Substitutions in a minibinder against maleylacetoacetate isomerase

The target is maleylacetoacetate isomerase, with the sequence: MRTSFACLMKPVLHGYFRSSCSWRVRIAFALKGIEYDQVPVNLVKDGGQQLTDQYKTVNPMQQVPAVTIDGITLSQSLAIIQYIDETRPRPPLIPADLQQRAQVRMISDLIASGIQPLQNLYVLQKVGEEKLQWAQHFINKGFKALESILKQTSGTYCVGNEISMADICLVPQVYNAERYKVDLDQYPTIKQINQTLMELEAFKVSHPSCQPDTPDDLRS

The starting minibinder: RYEEFLSEEDIFYLDLDLFDIYNSDLSDEKKIEKIFRYLKRYFDDYGINPSDEDIEEIAEYLLEKNR

Computed backbone of the complex, before any changes:
């Protein structure tokens, strides 16, 4: 009944400026030219605002991102991005060619399931003293595989010459790799694609250093 | 000295938090200024009040360590 009214409302991103997964969603919105509101969920302040009973009603996993869009609330960044891509199809973030679609999903899942979750704050807290070595180990393991895959799939970007969901996943992961002092010289294809993507407006405006919840002392 | 105020675990998370400052094109002077402001807020949040001189020494240490 209210589908057209719900489509007129701005999407709402529950996110955190430094969250890799929140950044993926900001990139998707920027690439689509979609205006949205941000509701900060600070993962550090007050013992982690995601851990409140109030936030649990937004996302039972108590993680960011979560998006309210078209009258529904979604979590999981790849599910959110694919919903955005299917409902706002131009420009596409997933290619029409079925083999390239599979490659985009393979790379996205490798990053989103195989690399990034191992650097979540709650995981690092459980690992304890070896957390830097832990983060570096799993980023290097994943990047070795990803570099090999990208030698087969890449053109200008992760899969061919059009930006896709794979690129949306790559950039936040490279940023984390650098924060954990991973040597990107070992991964020249990843490094080059990332450098190319970081020159694009969508990746600049979505960067953690310039979000509404970025503290003033951390803005660039 | 930074050891009086910061554990190794504190430094681990500070290095992650300050990454964009370290990696920026700002001069060392500007970087130290931003790190100083961040540390002042950080110590306030924990109820610790180092002198401004101590905070500046810590900021210089962190910047040098992360070159």

All structures and outcomes here are computed predictions, and none has been measured in an experiment.

Round 1. I21R and K34Y alter the binder's first and second helices. I21 grazes the target's D217 and L218, while K34 hydrogen-bonds to the backbone of target R219. The predicted verdict on the pair is much worse, and the starting design remains the running best. The variant finds no reliable placement. A rigid tyrosine may be unable to reach the backbone as lysine does, though R21 could be equally responsible.

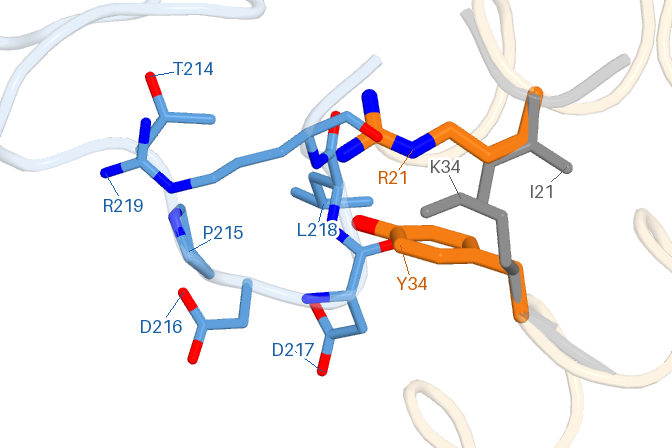
I21R and K34Y overlaid on the earlier pose by target residues T214 to R219, with old side chains gray, new ones orange and the target blue. In every panel, a dashed line is a polar contact in that particular model; the description keeps to bonds found in a majority of the models.

Round 2. F19I replaces a first-helix ring resting against the target's Y175, E178 and R179, and R37L replaces a second-helix arginine that brushes target D217. The binder bearing both is predicted to fall far short of the running best. Its position is uncertain, but isoleucine probably covers less of this patch than a flat ring, and leucine offers nothing to an acidic neighbor.

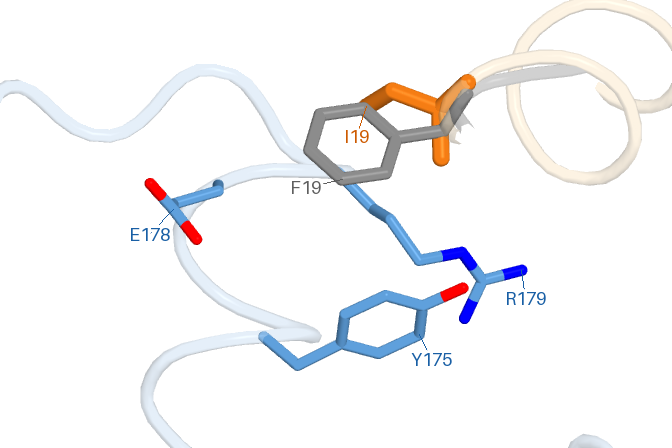
F19I overlaid on the earlier pose, with target Y175, E178 and R179.

Round 3. D17Q, K34R and N66W come together. D17 meets target R18 through a salt bridge, side-chain packing and a backbone hydrogen bond. K34 bonds to the target's R219 backbone, and N66, in the third helix, bonds to target K181. Predicted affinity is diminished versus the running best. R34 preserves its bond, W66 lies against K181 with a backbone bond, and Q17 keeps only the backbone bond. The lost charge pairing with R18 is a plausible cause, though it is not isolated.

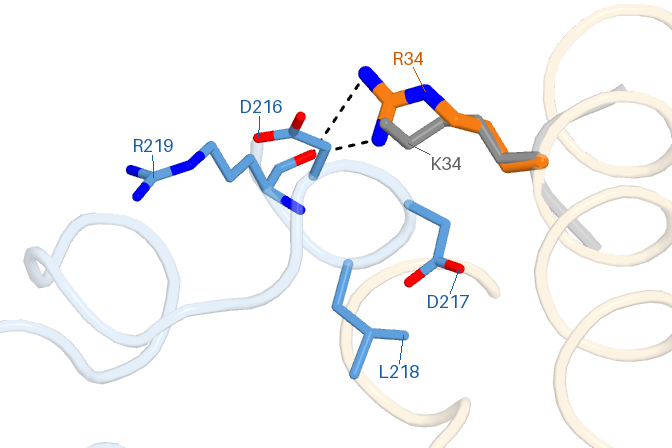
K34R with target D216, D217, L218 and R219.

Round 4. The substitutions are L16Y, L18I and K34V. Binder L16 nestles against target R179 and Y180, with a backbone bond to R179. L18 skims target L218, and K34 holds the target's R219 backbone. In short, the prediction is much worse. The binder shifts, and its new tyrosine keeps the R179 bond but lies against the target's Y16, R18, L43, V44 and L121. I18 meets L218, and V34 cannot form lysine's bond. Binder E9 and F12 gain contact with target Q125, while F12, Y13 and D17 each lose some original packing. The larger ring may force this rearrangement.

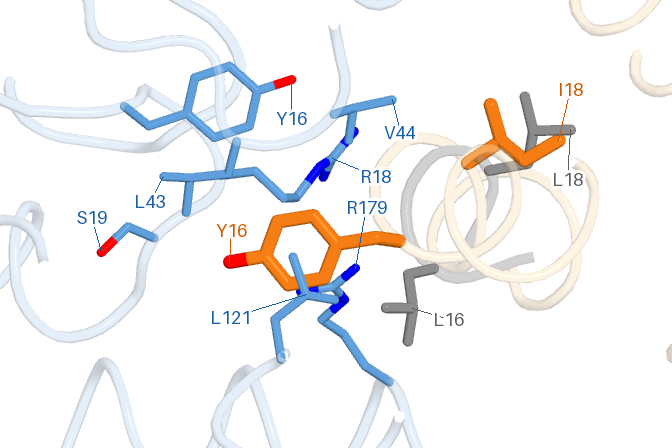
L16Y and L18I, with the old binder overlaid on the new pose, near target Y16, R18, L43, V44, L121 and R179.

Round 5. Y38L and R41E alter the second helix, and N66Y the third. Y38 leans on target D217 and L218, R41 touches target P215 and forms a salt bridge with D217, and N66 bonds to target K181. This binder is expected to underperform the running best by a wide margin. No dependable complex emerges. Putting a negative charge beside D217 likely turns attraction into repulsion, and losing the tyrosine may add to the cost.

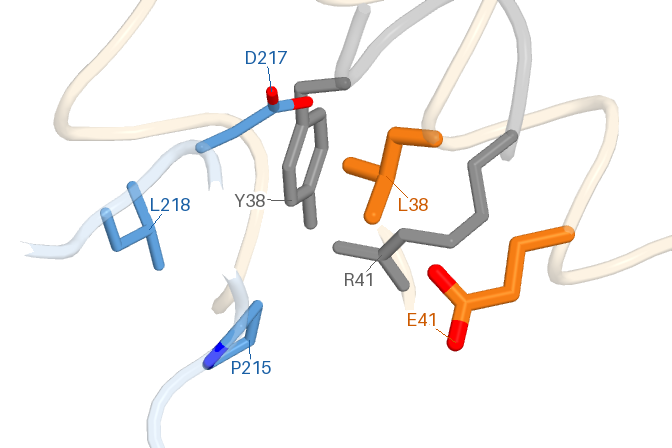
Y38L and R41E with target P215, D217 and L218.

Round 6. E9R, F12T and D20E all fall in the first helix. E9 lightly touches target K131, F12 sits among target L124, K131, L132 and Y180, and D20 lies against and hydrogen-bonds to target Y175. Computed affinity drops sharply versus the running best. The binding arrangement is unresolved. Threonine is probably too small for the hydrophobic patch, and arginine may repel K131.

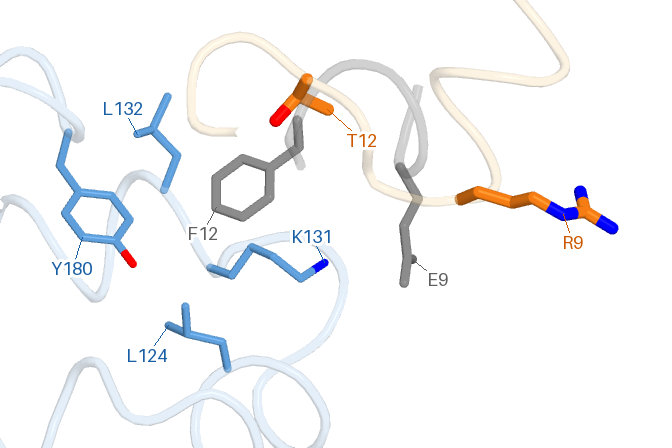
F12T and E9R overlaid on the earlier pose, with target L124, K131, L132 and Y180.

Round 7. E9D shortens the acid that grazes target K131, and K34R swaps the base bonded to the target's R219 backbone. In a word, the prediction is better, and this becomes the running best. D9 forms a salt bridge with K131, and R34 bonds to the backbones of both D217 and R219. Arginine's broad guanidinium group seems suited to bridging backbone carbonyls. Either substitution may supply the gain, since K34R also appeared in the unsuccessful round 3.

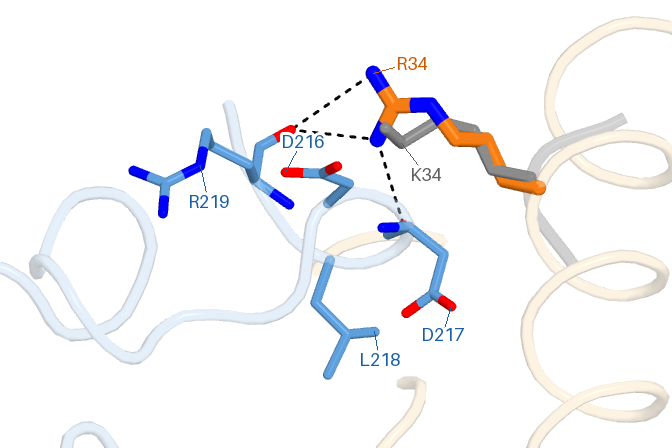
K34R beside target residues D216 to R219.

Round 8. D9F, L16F and D17S replace the binder's salt-bridge partner for target K131, its leucine against target R179 and Y180, and its salt-bridge partner for target R18. The variant is predicted to trail the running best badly. It has no trustworthy placement. Neither phenylalanine nor serine can pair with a positive charge as aspartate does, and a ring at binder position 16 may again be too bulky.

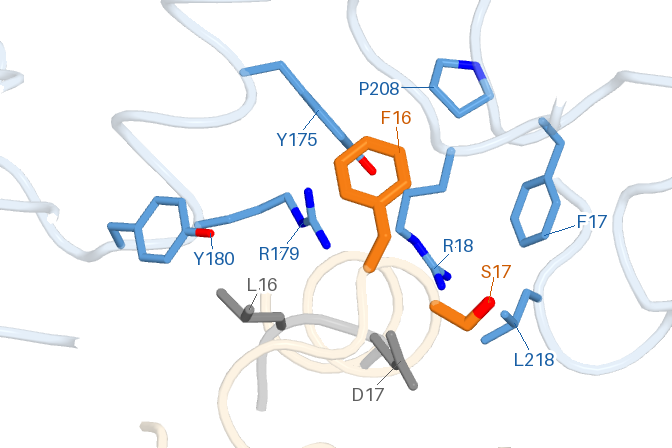
L16F and D17S overlaid on the earlier pose, near target R18, Y175, R179 and Y180.

Round 9. F12D, D17W and D20F change the ring in the target's L124, L132 and Y180 patch and the acids facing target R18 and Y175. Modelled affinity is greatly diminished versus the running best. The complex is too uncertain to read contacts from. The chemistry looks inverted, with a charge on a greasy surface and large rings where small acids made polar bonds.

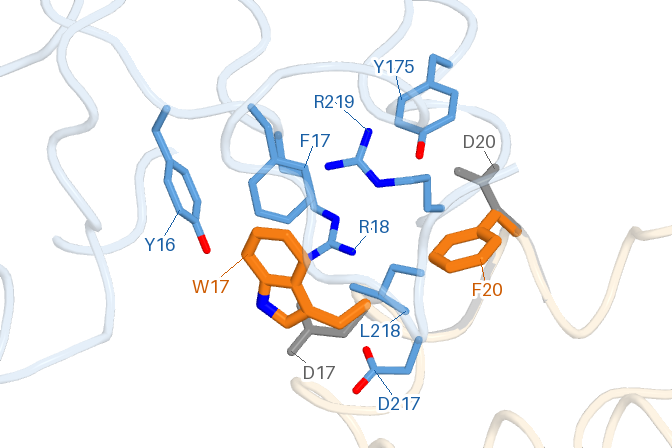
D20F and D17W overlaid on the earlier pose, near target F17, R18 and Y175.

Round 10. D10Q and D45E change binder residues with no persistent target contact, while F19Y adds a hydroxyl to the ring against target Y175, E178 and R179. Summed up, the prediction is better, and all three are carried forward. Y19 retains that packing and adds a hydrogen bond to E178, while Q10 and E45 still make no lasting contact. The hydroxyl is the most visible explanation, though it is not tested alone.

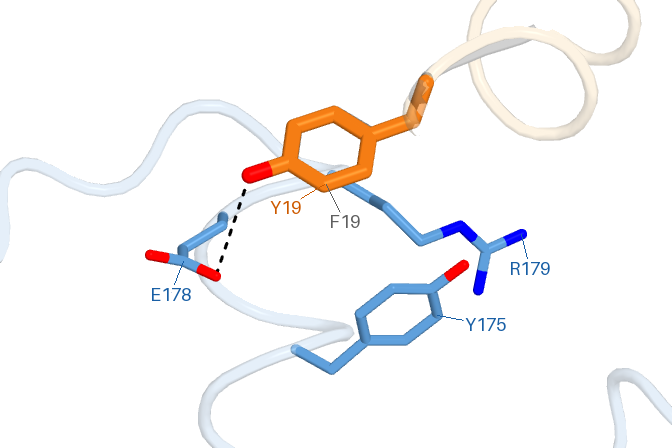
F19Y with target Y175, E178 and R179.

Round 11. F12H, L16D and Y19W alter three first-helix residues. F12 occupies the patch around target L132, L16 rests on target R179 and Y180, and Y19 bonds to target E178. The binder bearing them is expected to fare far worse than the running best. It settles into no clear position. Histidine and aspartate probably weaken the nonpolar packing, even with R179 nearby, and tryptophan may be oversized.

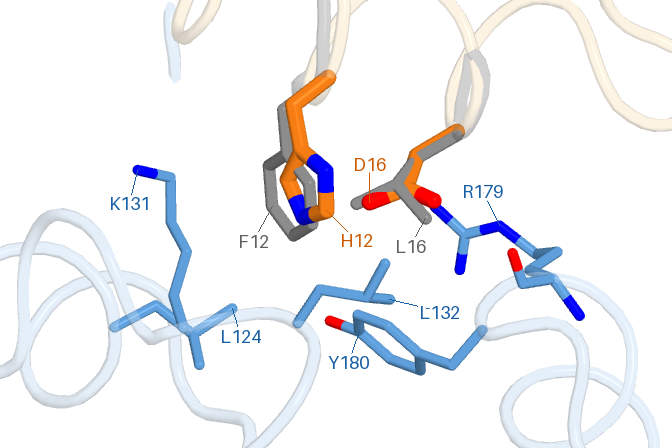
F12H and L16D overlaid on the earlier pose, with target L124, K131, L132, R179 and Y180.

Round 12. Y19F removes the hydroxyl bonded to target E178, and D20Y replaces the acid bonded to target Y175. Predicted affinity declines from the running best. Y20 takes over the bond to E178 and lies against Y175 and R179, but the hydrogen bond to Y175 disappears. F19 loses touch with Y175, and binder D17 loses its backbone bond to target R18. The extra ring may crowd its neighbors.

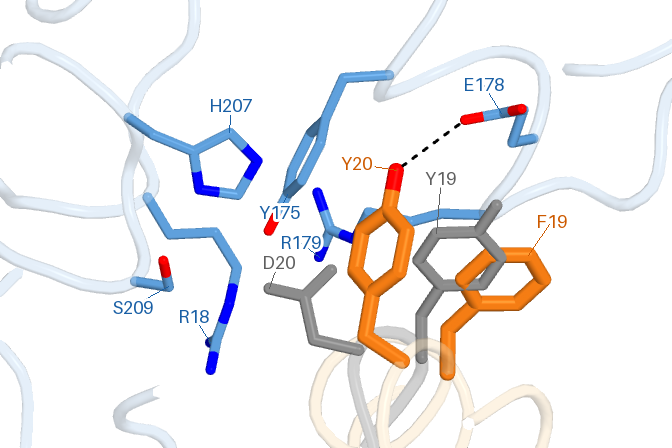
D20Y and Y19F with target R18, Y175, E178, R179, H207 and S209.

Round 13. E4D lies in a binder loop and I55T in the third helix, and neither original residue engages the target consistently. The one-word prediction is neutral, so the running best stands. The new side chains also stay clear of the target, which probably explains the tolerance.

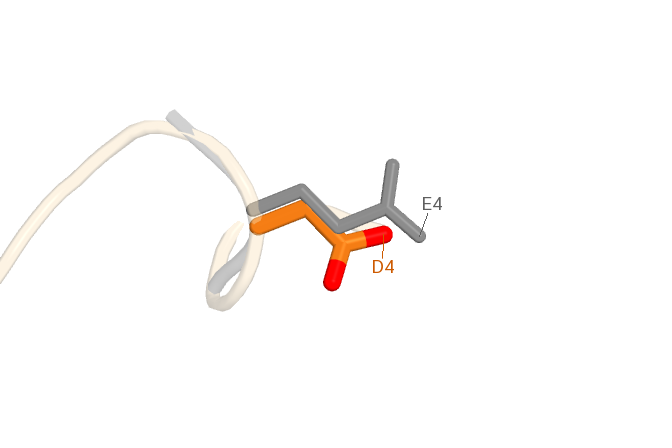
E4D, with no target residue near enough to draw.

Round 14. The substitutions are D17Q, L18W and Y38K. Here binder D17 makes a backbone bond to target R18, L18 brushes target L218, and Y38 leans on target D217 and L218. This binder is predicted to underperform the running best severely. No credible docking results. Tryptophan may not fit at position 18, and lysine lacks tyrosine's flat packing surface, even though its charge could suit D217.

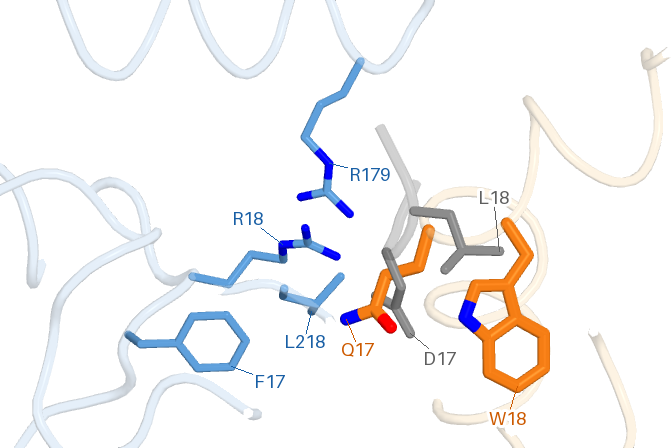
D17Q and L18W with target F17, R18, R179 and L218.

Round 15. Y13A, L18I and R37N are combined. Y13 lies against target L121 and K131, while L18 and R37 only graze target L218 and D217, respectively. Expected affinity is much reduced versus the running best. A13 no longer holds any contact, N37 still grazes D217, and binder I18 and I21 now press on L218. The lost ring is the likeliest cause, and the added packing apparently cannot compensate.

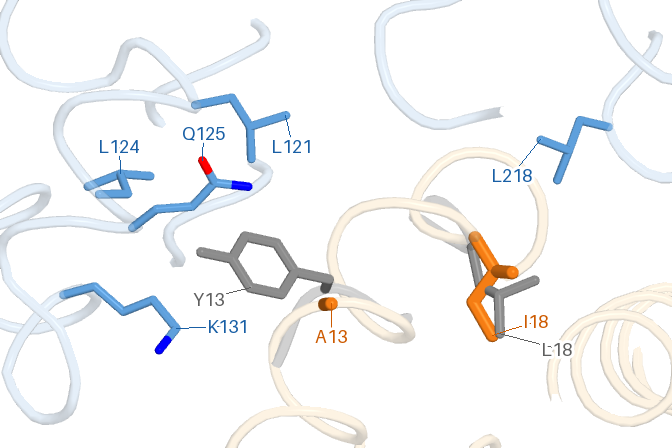
Y13A and L18I with target L121, L124, Q125, K131 and L218.

Round 16. L14I, Y46K and S51T sit in the binder's first helix, second helix and a loop, all without lasting target contact. In a word, the prediction is better, and the three join the running best. The new residues form no stable contacts either. Binder K65 moves away from the like-charged target K181, and N66 loses its bond to that lysine. Reduced repulsion might help, but the contacts do not clearly explain the gain.

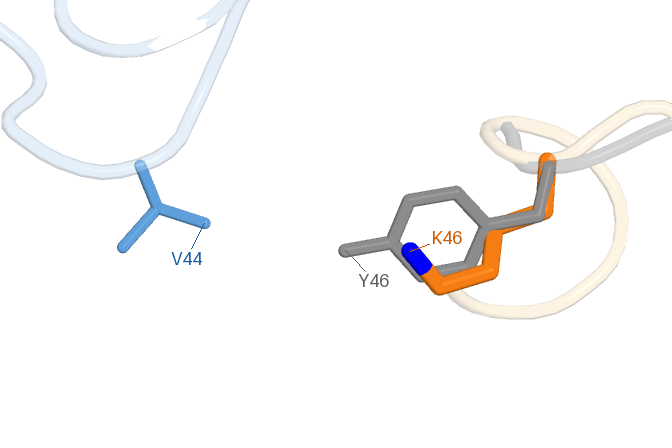
Y46K with target V44.

Round 17. S7T, D15N and D54E change a loop, the first helix and the third helix, at binder positions with no regular hold on the target. The variant is predicted to perform like the running best and is not adopted. Its new residues remain uninvolved, so these mild changes probably leave the interface alone.

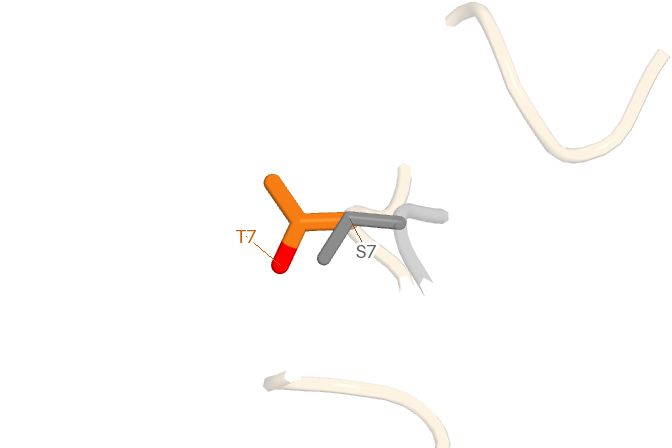
S7T, with no target residue close enough to show.

Round 18. S7T and L26E alter binder loops and I55T the third helix, where none of the original residues steadily touches the target. Predicted affinity is roughly retained, and the running best is unchanged. The replacements gain no contacts. Binder D17 loses its backbone bond to target R18, suggesting that this particular bond matters little on its own.

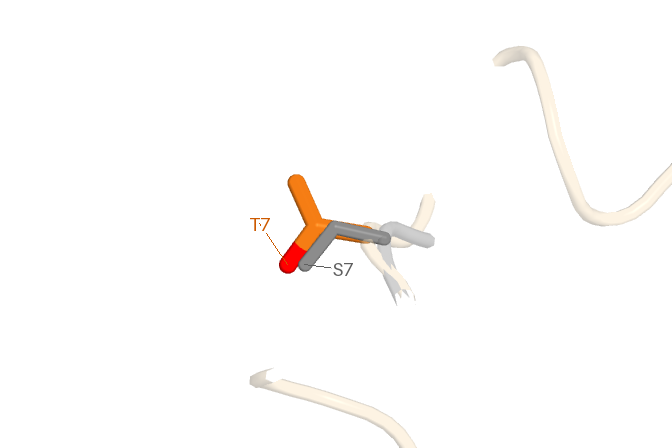
S7T, shown without target residues because none is nearby.

The best design overall comes from round 16 and carries E9D, D10Q, L14I, F19Y, K34R, D45E, Y46K and S51T. It is predicted to be far better than the start, with a confidently modelled interface.

Its sequence: RYEEFLSEDQIFYIDLDLYDIYNSDLSDEKKIERIFRYLKRYFDEKGINPTDEDIEEIAEYLLEKNR

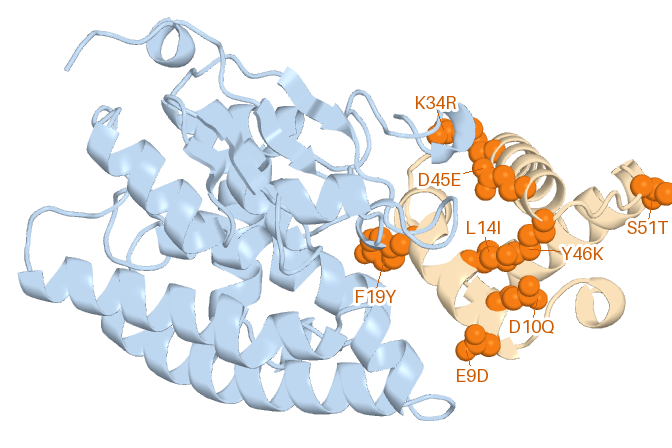
The final complex, with the target pale blue, the binder pale orange and side chains that differ from the start as orange spheres.

The predictions favor a first helix that combines nonpolar packing with short acids. Binder F12 covers target K131, L132 and Y180, Y13 covers L121 and K131, and L16 fits against R179 and Y180. Position 19 favors tyrosine or phenylalanine against target Y175, E178 and R179, although tyrosine's bond to E178 is absent from the final model. Aspartates at binder positions 9, 17 and 20 meet target K131, R18 and Y175, respectively.

On the second helix, the predictions favor arginines at 34, 37 and 41 and tyrosine at 38, gathered along the target's P215 to R219 stretch. They disfavor small or polar replacements at 12 and 13, rings or an acid at 16, replacing the aspartates at 17 and 20, losing the hydrogen-bonding base at 34, and placing an acid opposite target D217. Because the substitutions always came in groups, each single-position preference remains an inference.